Design review of a minibinder against a Uma2 family endonuclease

The target was a bacterial Uma2 family endonuclease, possibly a single domain of it, with this sequence: MRAQVARRPFTTEEYHRMAEAGILSEDDRVELIEGEIVRMSPIGTRHSACVDRLNALFTSRLHRRAIVRVQNPIVLSRWTEPQPDLSILKPRADFYAERHPRPPDVLLVVEVAETSGDYDRGTKLALYAGARIPEVWIVDVPGHAIEVYRSPALRSYRERRRLAGAQRVAPGAFPRTAFRAADILG

The starting design was a 66-residue minibinder: MKKKTRKEIREMMKEYVEEKEKETGSKYKAKMDPKYVFVRDDDIIRMFTPKEFVKLFEELMRRLAQ

Co-folded model of the target and the binder:
């Protein structure tokens, strides 16, 4: 039997020290959420395909206007460092080599939800809104649709849309660059 | 008493892991940087200053006393 030890929240600085010391590795597939290290859901083939399509679409259409970050961290606060499936960032000459992106750097976060939809819509969406991320897309793989959230409030977004099939969405930061839902979902 | 050296703390970490694995049946790891000692089983990472870890280790050894 193992005794329960009182947990305390970890800061992003402490989280980075854990990675550098080797107590966390890439194989752990974790993120820091409100001071707690949590494991991410396993990735299936349909999830991976959506991420790959999005990467290709964003990279070809946005070019030098944005940095496309794939499955790498952003720092929302001293206590929260998620690893979104994609984030679209303002350009920086160093490609964020000197520091992780923070909310003013982020134009769009995309989460691809195959088995994690409730978590993405509940906990993560609220964290993004509270951090003032301007726009979040949730790609609902089982539902064959894209949910678009804009205008962050305290724990939610004031605007939401759901798109499918031939319907198109443009990121708010790039209003002339529209993508078909079907081209993302496959 | 004198402050433990980093080498001494690494030796304590190894012994702590061995004893915790015997006690619980779970796999443990320990790592250290200049500021913290990290101890992990499959589910939980705990973080201590070196001073806190030495106290923890001494408490474990006392509990296991011969």
């Amino acid at each position: 039997m193992r005794a329960q030890v009182a947990r305390r929240p970890f800061t992003t600085e402490e989280y980075h020290r854990m990675a550098e010391a080797g107590i966390l590795s890439e194989d752990d597939r974790v993120e820091l959420i409100e001071g707690e290290i949590v494991r991410m859901s396993p990735i299936g083939t349909r999830h991976s395909a959506c991420v790959d399509r999005l990467n290709a679409l964003f990279t070809s259409r946005l070019h030098r206007r944005a940095i496309v970050r794939v499955q790498n961290p952003i720092v929302l606060s001293r206590w929260t460092e998620p690893q979104p499936d994609l984030s679209i960032l303002k350009p920086r000459a160093d490609f964020y080599a000197e520091r992780h992106p923070r909310p003013p750097d982020v134009l769009l976060v995309v989460e691809v939800a195959e088995t994690s939809g409730d978590y993405d819509r509940g906990t993560k969406l609220a964290l993004y809104a509270g951090a003032r991320i301007p726009e979040v897309w949730i790609v609902d793989v089982p539902g064959h649709a894209i949910e678009v959230y804009r205008s962050p409030a305290l724990r939610s977004y004031r605007e939401r849309r759901r798109l499918a099939g031939a319907q198109r969405v443009a990121p708010g930061a790039f209003p002339r660059t529209a993508f078909r839902a079907a081209d993302i979902l496959g | 008493m004198k402050k433990k050296t980093r080498k001494e703390i690494r030796e304590m970490m190894k012994e702590y892991v061995e004893e915790k694995e015997k006690e619980t049946g779970s796999k443990y790891k320990a790592k250290m940087d200049p500021k913290y000692v990290f101890v992990r089983d499959d589910d939980i990472i705990r973080m201590f200053t070196p001073k806190e870890f030495v106290k923890l280790f001494e408490e474990l050894m006392r509990r296991l006393a011969q």

The site on the target was a hydrophobic patch, including F10, M18, I23 and L24, bordered by the charged residues E14, R17, D28 and R39. The binder met it with three strands and their connecting loops. All structures and binding changes described here were predicted computationally, and none was observed in an experiment. Each step made replacements in the incumbent, the best design up to that point.

Step 1 tried K35D/R40K. The binder's loop residue K35 lay against target R17. Its R40, on the second strand, touched target I23, hydrogen-bonded to that residue's backbone and formed a salt bridge with target D28, close to target R39. The prediction marked the variant as probably a worse binder, and it was dropped. D35 gained a salt bridge to R17, while K40 kept the bridge to D28 but lost the backbone hydrogen bond. That loss may have contributed, although the two replacements were not separated.

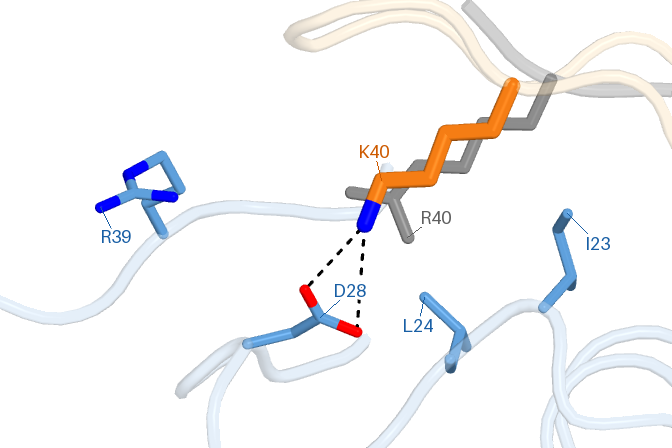
R40K is shown with the old side chain in gray, the new one in orange, and target I23, L24, D28 and R39 in blue. Throughout, dashed lines are the polar contacts of just the one model drawn; the discussion ignores those that don't recur across predictions.

Step 2, R40M/M47E, changed the same arginine along with M47, which rested on target F10 and E14 from the third strand. With these replacements, affinity was expected to fall sharply, and the starting design stayed. The variant could not be placed reliably on the target. Removing the partner of D28 and putting a charge against a hydrophobic surface were both plausible causes.

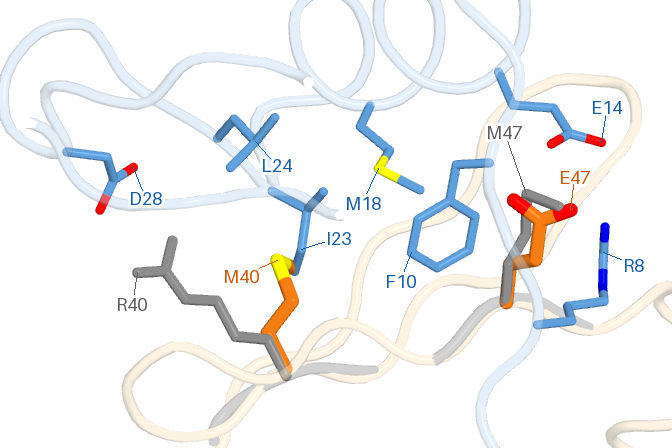
M47E and R40M are overlaid on the earlier design's pose, near target F10, E14, M18, I23 and D28.

Step 3 was K35Y/D41F. K35 touched target R17, whereas D41, on the second strand, had no lasting contact. The computed effect was to leave binding about as it was, and neither replacement was kept. Y35 still lay against R17 and F41 found no partner, so the rings apparently added little useful surface.

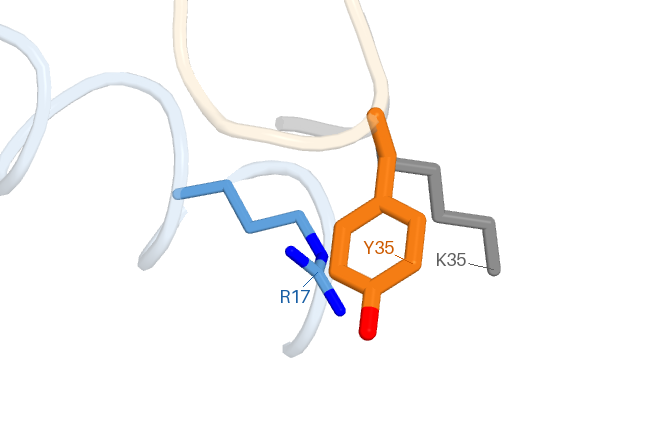
K35Y is shown beside target R17.

Step 4 made I44T/I45Y on the third strand. I44 had no regular partner, while I45 sat against target M18, I23 and L24. The variant's predicted affinity increased, and it became the incumbent. Y45 kept L24 and reached target F10 and I37 in place of M18 and I23, and the binder's M47 picked up M18. T44 made no steady contact. The larger ring probably filled the hydrophobic patch better, though the gain could be assigned only to the pair.

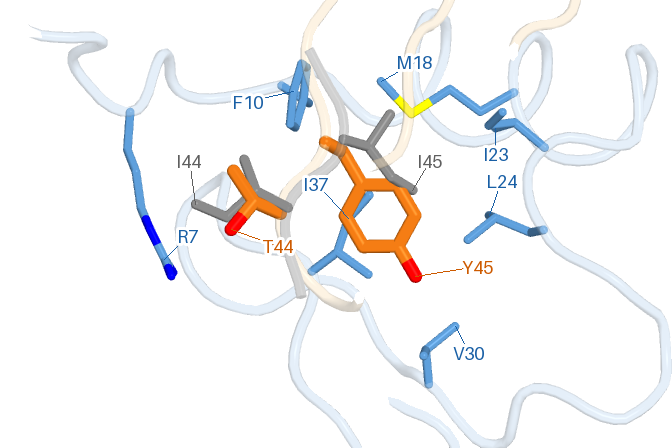
I45Y and I44T are shown with target R7, F10, M18, I23, L24, V30 and I37.

Step 5 introduced D41E/R46Y. D41 had no stable contact, and R46, on the third strand, leaned on target V5. The sequence containing them was modelled to bind more tightly, and both were carried forward with I44T/I45Y. E41 remained free, Y46 still touched V5, and the neighbouring Y45 gained contact with target I23. Tyrosine suits a strand and may have helped seat this one, but the direct contacts of the replaced residues did not explain the gain.

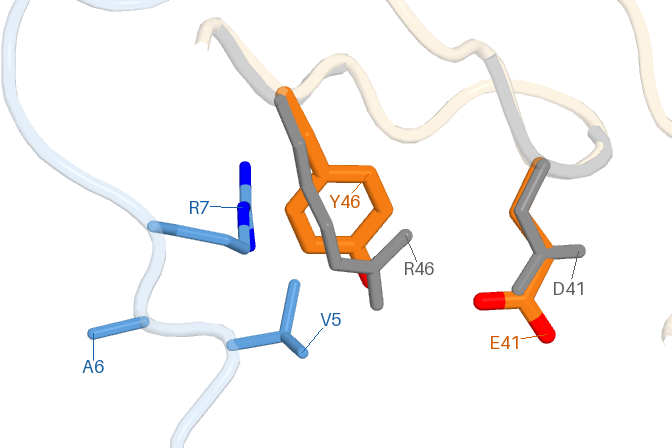
R46Y and D41E are shown with target V5, A6 and R7.

Step 6, K20H/L64V, altered one residue in each of the binder's helices, neither in regular contact with the target. It was predicted to be a roughly neutral change, and the incumbent stood. H20 and V64 also stayed off the interface, which probably accounted for the lack of effect.

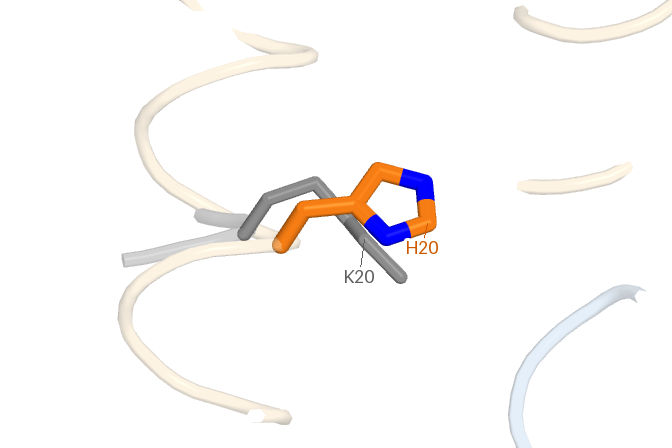
K20H is shown with no target residue near enough to draw.

Step 7 applied K35D/R40K to the current incumbent. K35 lay against the like-charged target R17, and R40 still held the target's I23 backbone and D28. With this pair, affinity was expected to stay about level, and it was not adopted. As in step 1, D35 bridged to R17 and K40 kept D28 while losing the hydrogen bond. The contacts did not show why the same exchange had been costly before; perhaps the remodelled third strand made that bond less important.

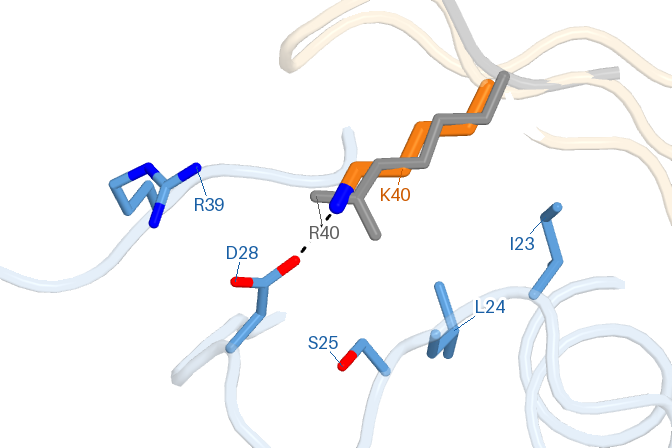
R40K is shown with target I23, L24, S25, D28 and R39.

Step 8 tested K31N/M47H. K31, on the first strand, lay across target A21, G22 and I23, and M47 covered target F10, E14 and M18. The predicted effect was to weaken binding greatly, and the pair was rejected. No dependable bound arrangement emerged. Both replacements exchanged a long, flexible side chain for one with less aliphatic surface, so either could have spoiled the packing.

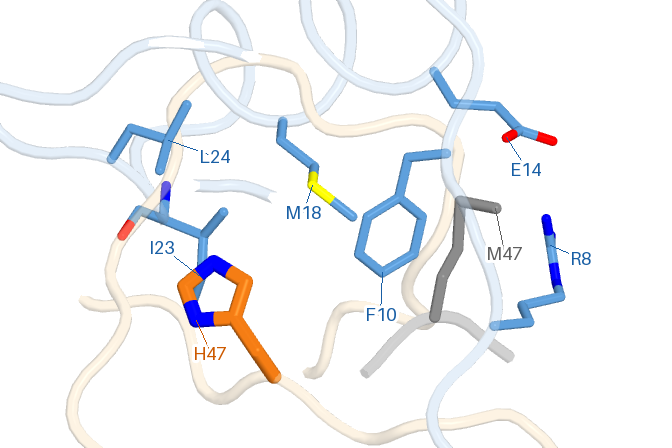
M47H is overlaid on the earlier design's pose, among target residues including F10, E14 and M18.

Step 9 made K35E/Y36F in the loop, where both original residues touched target R17. The variant's computed affinity was about maintained, and the incumbent was unchanged. E35 formed a salt bridge with R17, and F36 lay against it as the tyrosine had. This suggested that neither the charge at position 35 nor the hydroxyl at 36 mattered much, unless their effects cancelled.

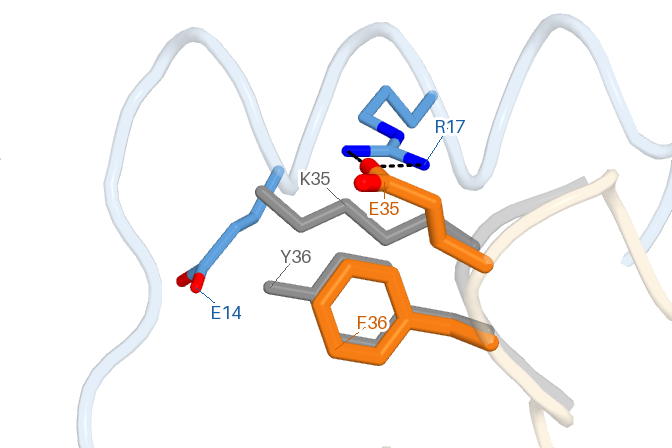
K35E and Y36F are shown with target E14 and R17.

Step 10 was K29L/Y45W. K29, on the first strand, hydrogen-bonded to the backbone of target G22 and touched I23, while Y45 nestled among target F10, I23, L24 and I37. The resulting sequence was predicted to bind far more loosely and was discarded. Its position on the target was uncertain. Leucine could not supply the lysine's hydrogen bond, and tryptophan may have been too bulky for the space that tyrosine occupied.

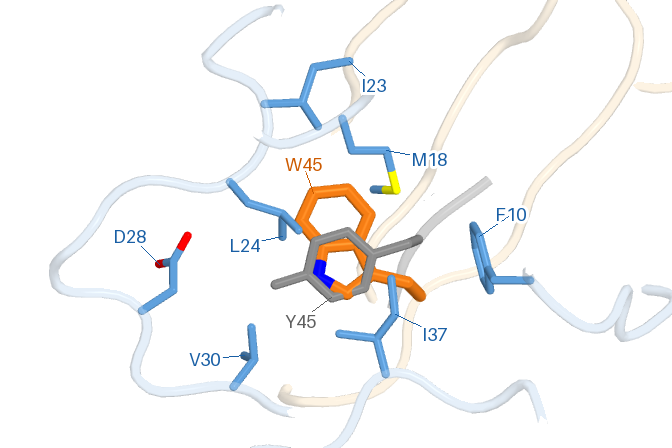
Y45W is shown with target F10, M18, I23, L24, D28, V30 and I37.

Step 11, Y36M/R40N, replaced the ring lying on target R17 and the arginine spanning target I23 and D28. The prediction rated this as probably a much worse binder, and it was set aside. No convincing complex was obtained. Asparagine, being short and uncharged, was unlikely to reproduce the arginine's reach or its salt bridge, although a cost from M36 could not be excluded.

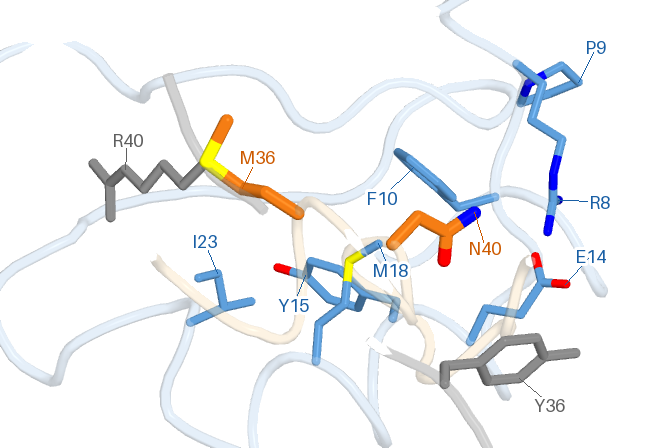
R40N and Y36M are overlaid on the earlier design's pose, with target residues including F10, E14, M18 and I23.

Step 12 made K29S/K31L on the first strand, whose two lysines together covered target A21, G22 and I23. With both replaced, affinity was expected to decrease steeply, so the lysines stayed. S29 only grazed I23 and made no hydrogen bond to G22, while L31 retained G22 and I23 but lost A21. The shorter side chains seemed unable to cover this edge of the site.

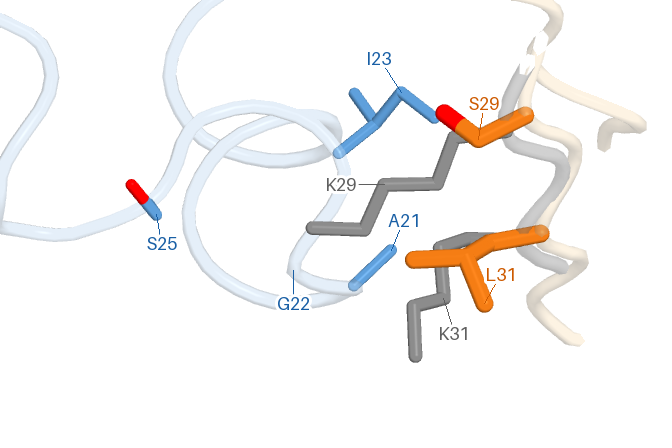
K31L and K29S are shown with target A21, G22, I23 and S25.

Step 13 tried K29R/R40E. K29 bonded to the target's G22 backbone, and R40 bonded to its I23 backbone and paired with its D28, despite the nearby positive charge of target R39. The modelled effect was to weaken binding severely, and the incumbent remained. R29 hydrogen-bonded to both G22 and I23. E40 gained a salt bridge with R39, but lost the backbone bond and put a negative charge beside D28. Since position 29 lost no contacts, the charge reversal was the likelier cause.

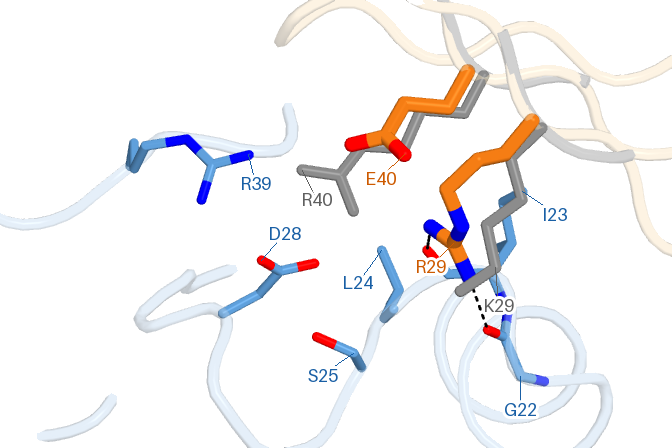
R40E and K29R are shown with target G22, I23, L24, S25, D28 and R39.

Step 14, K35D/Y45G, changed the lysine beside target R17 and the tyrosine in the hydrophobic patch. The variant's predicted affinity dropped a long way, and it was not kept. It had no reliable placement on the target. Because K35D had been tolerated alongside R40K in step 7, suspicion fell mainly on glycine, which would leave the patch unfilled and could loosen the strand.

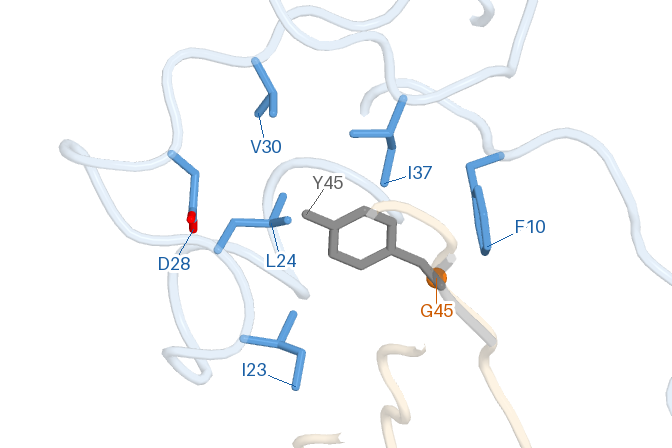
Y45G is shown with target F10, I23, L24, D28, V30 and I37.

Step 15 introduced S26H/Y36D, both in loops. S26 had no steady partner, and Y36 rested against target R17. The sequence containing this pair was predicted to bind more tightly and became the incumbent. D36 formed a salt bridge with R17, while H26 stayed clear of the target. Charge pairing probably suited the arginine better than ring contact did, though an indirect effect of H26 remained possible. Acids at position 35 had bridged to the same arginine in variants that gained nothing, so placement seemed to matter.

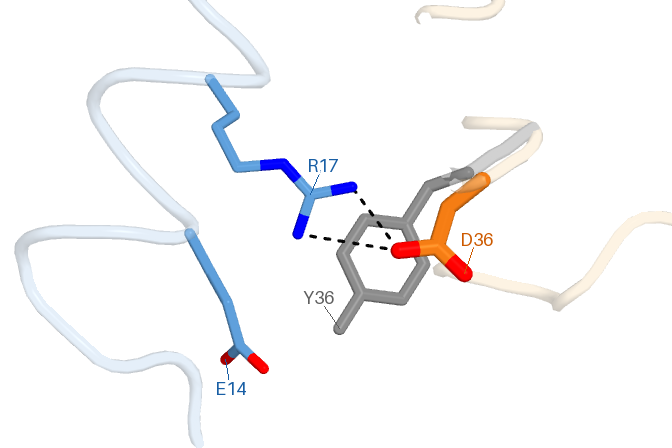
Y36D is shown with target E14 and R17.

Step 16 was T44Q/L56V. In this incumbent T44 touched target R7, and L56, on the second helix, brushed target M1 and R2. The change was computed to be about neutral and was not retained. Q44 added a hydrogen bond to R7, V56 lightly touched target V5, and the binder's K35 no longer held its charge close to target R17. A peripheral hydrogen bond competes with water, which may explain why nothing was gained.

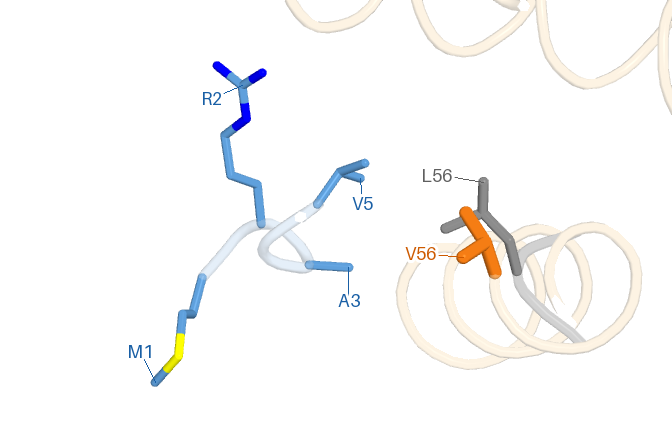
L56V is shown with target M1, R2, A3 and V5.

Step 17 made K20R/L56E in the helices, where K20 was away from the interface and L56 just reached target M1 and R2. With these replacements, affinity was expected to stay put, and the incumbent held. R20 found no partner, E56 skimmed target A3, Q4 and V5, and the like-charge approach of binder K35 to target R17 again disappeared. Such glancing contacts probably contributed little.

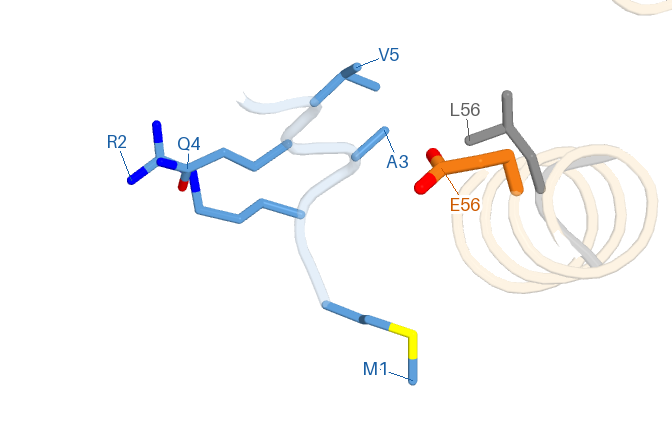
L56E is shown with target M1, R2, A3, Q4 and V5.

Step 18, K20E/Y45N, changed the same free lysine and the tyrosine touching target F10, I23, L24 and I37. The predicted effect was to weaken binding drastically, and the variant was rejected. No trustworthy complex was available to inspect. Other replacements at position 20 had appeared harmless, so a small polar side chain facing the hydrophobic patch was the more likely cause.

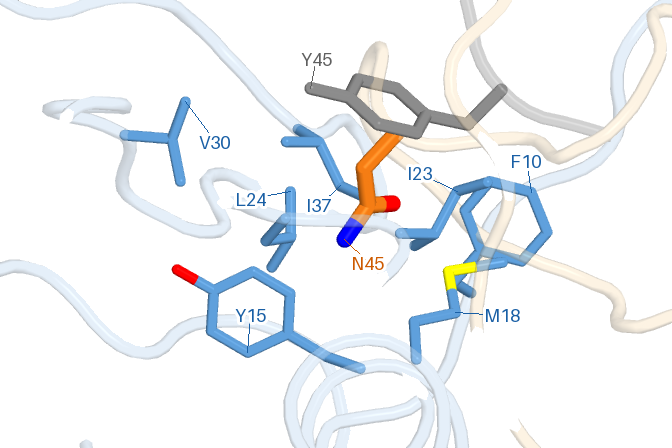
Y45N is overlaid on the earlier design's pose, among target residues including F10, I23, L24 and I37.

The best design overall came from step 15 and carried S26H/Y36D/D41E/I44T/I45Y/R46Y. It was predicted to bind far better than the start, with a confidently modelled interface. Its sequence was: MKKKTRKEIREMMKEYVEEKEKETGHKYKAKMDPKDVFVREDDTYYMFTPKEFVKLFEELMRRLAQ

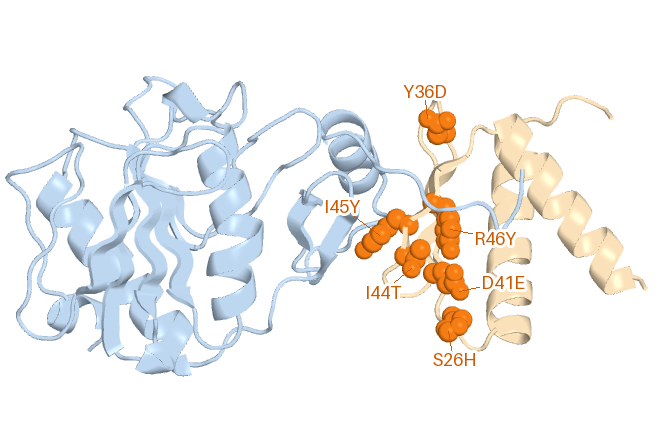
The whole final complex is shown with the target in pale blue, the binder in pale orange, and the side chains that differ from the start as orange spheres.

The predictions favored a binder that covered the target's hydrophobic patch with well-fitted side chains: tyrosine at 45 against F10, I23, L24 and I37, and methionine at 47 against F10, E14 and M18. The binder's F38, which was never varied, covered target R17, M18, A21 and I23. Around that centre they favored long side chains, here lysines, at 29 and 31 along target A21 to I23, and a long positive residue at 40 facing target D28, with arginine the safer choice. An aspartate at 36 joined the binder's D33 in pairing with target R17. T44 and Y46, each introduced as half of a favorable pair, lay against target R7, while binder positions 20, 35, 56 and 64 appeared permissive.

The predictions disfavored variants with glycine, asparagine or tryptophan at 45, a charged or polar residue at 47, a neutral or acidic residue at 40, or shortened side chains at 29 and 31. Every replacement was tested with a partner, so these warnings were firmest at 40 and 45, where several different replacements accompanied large predicted losses.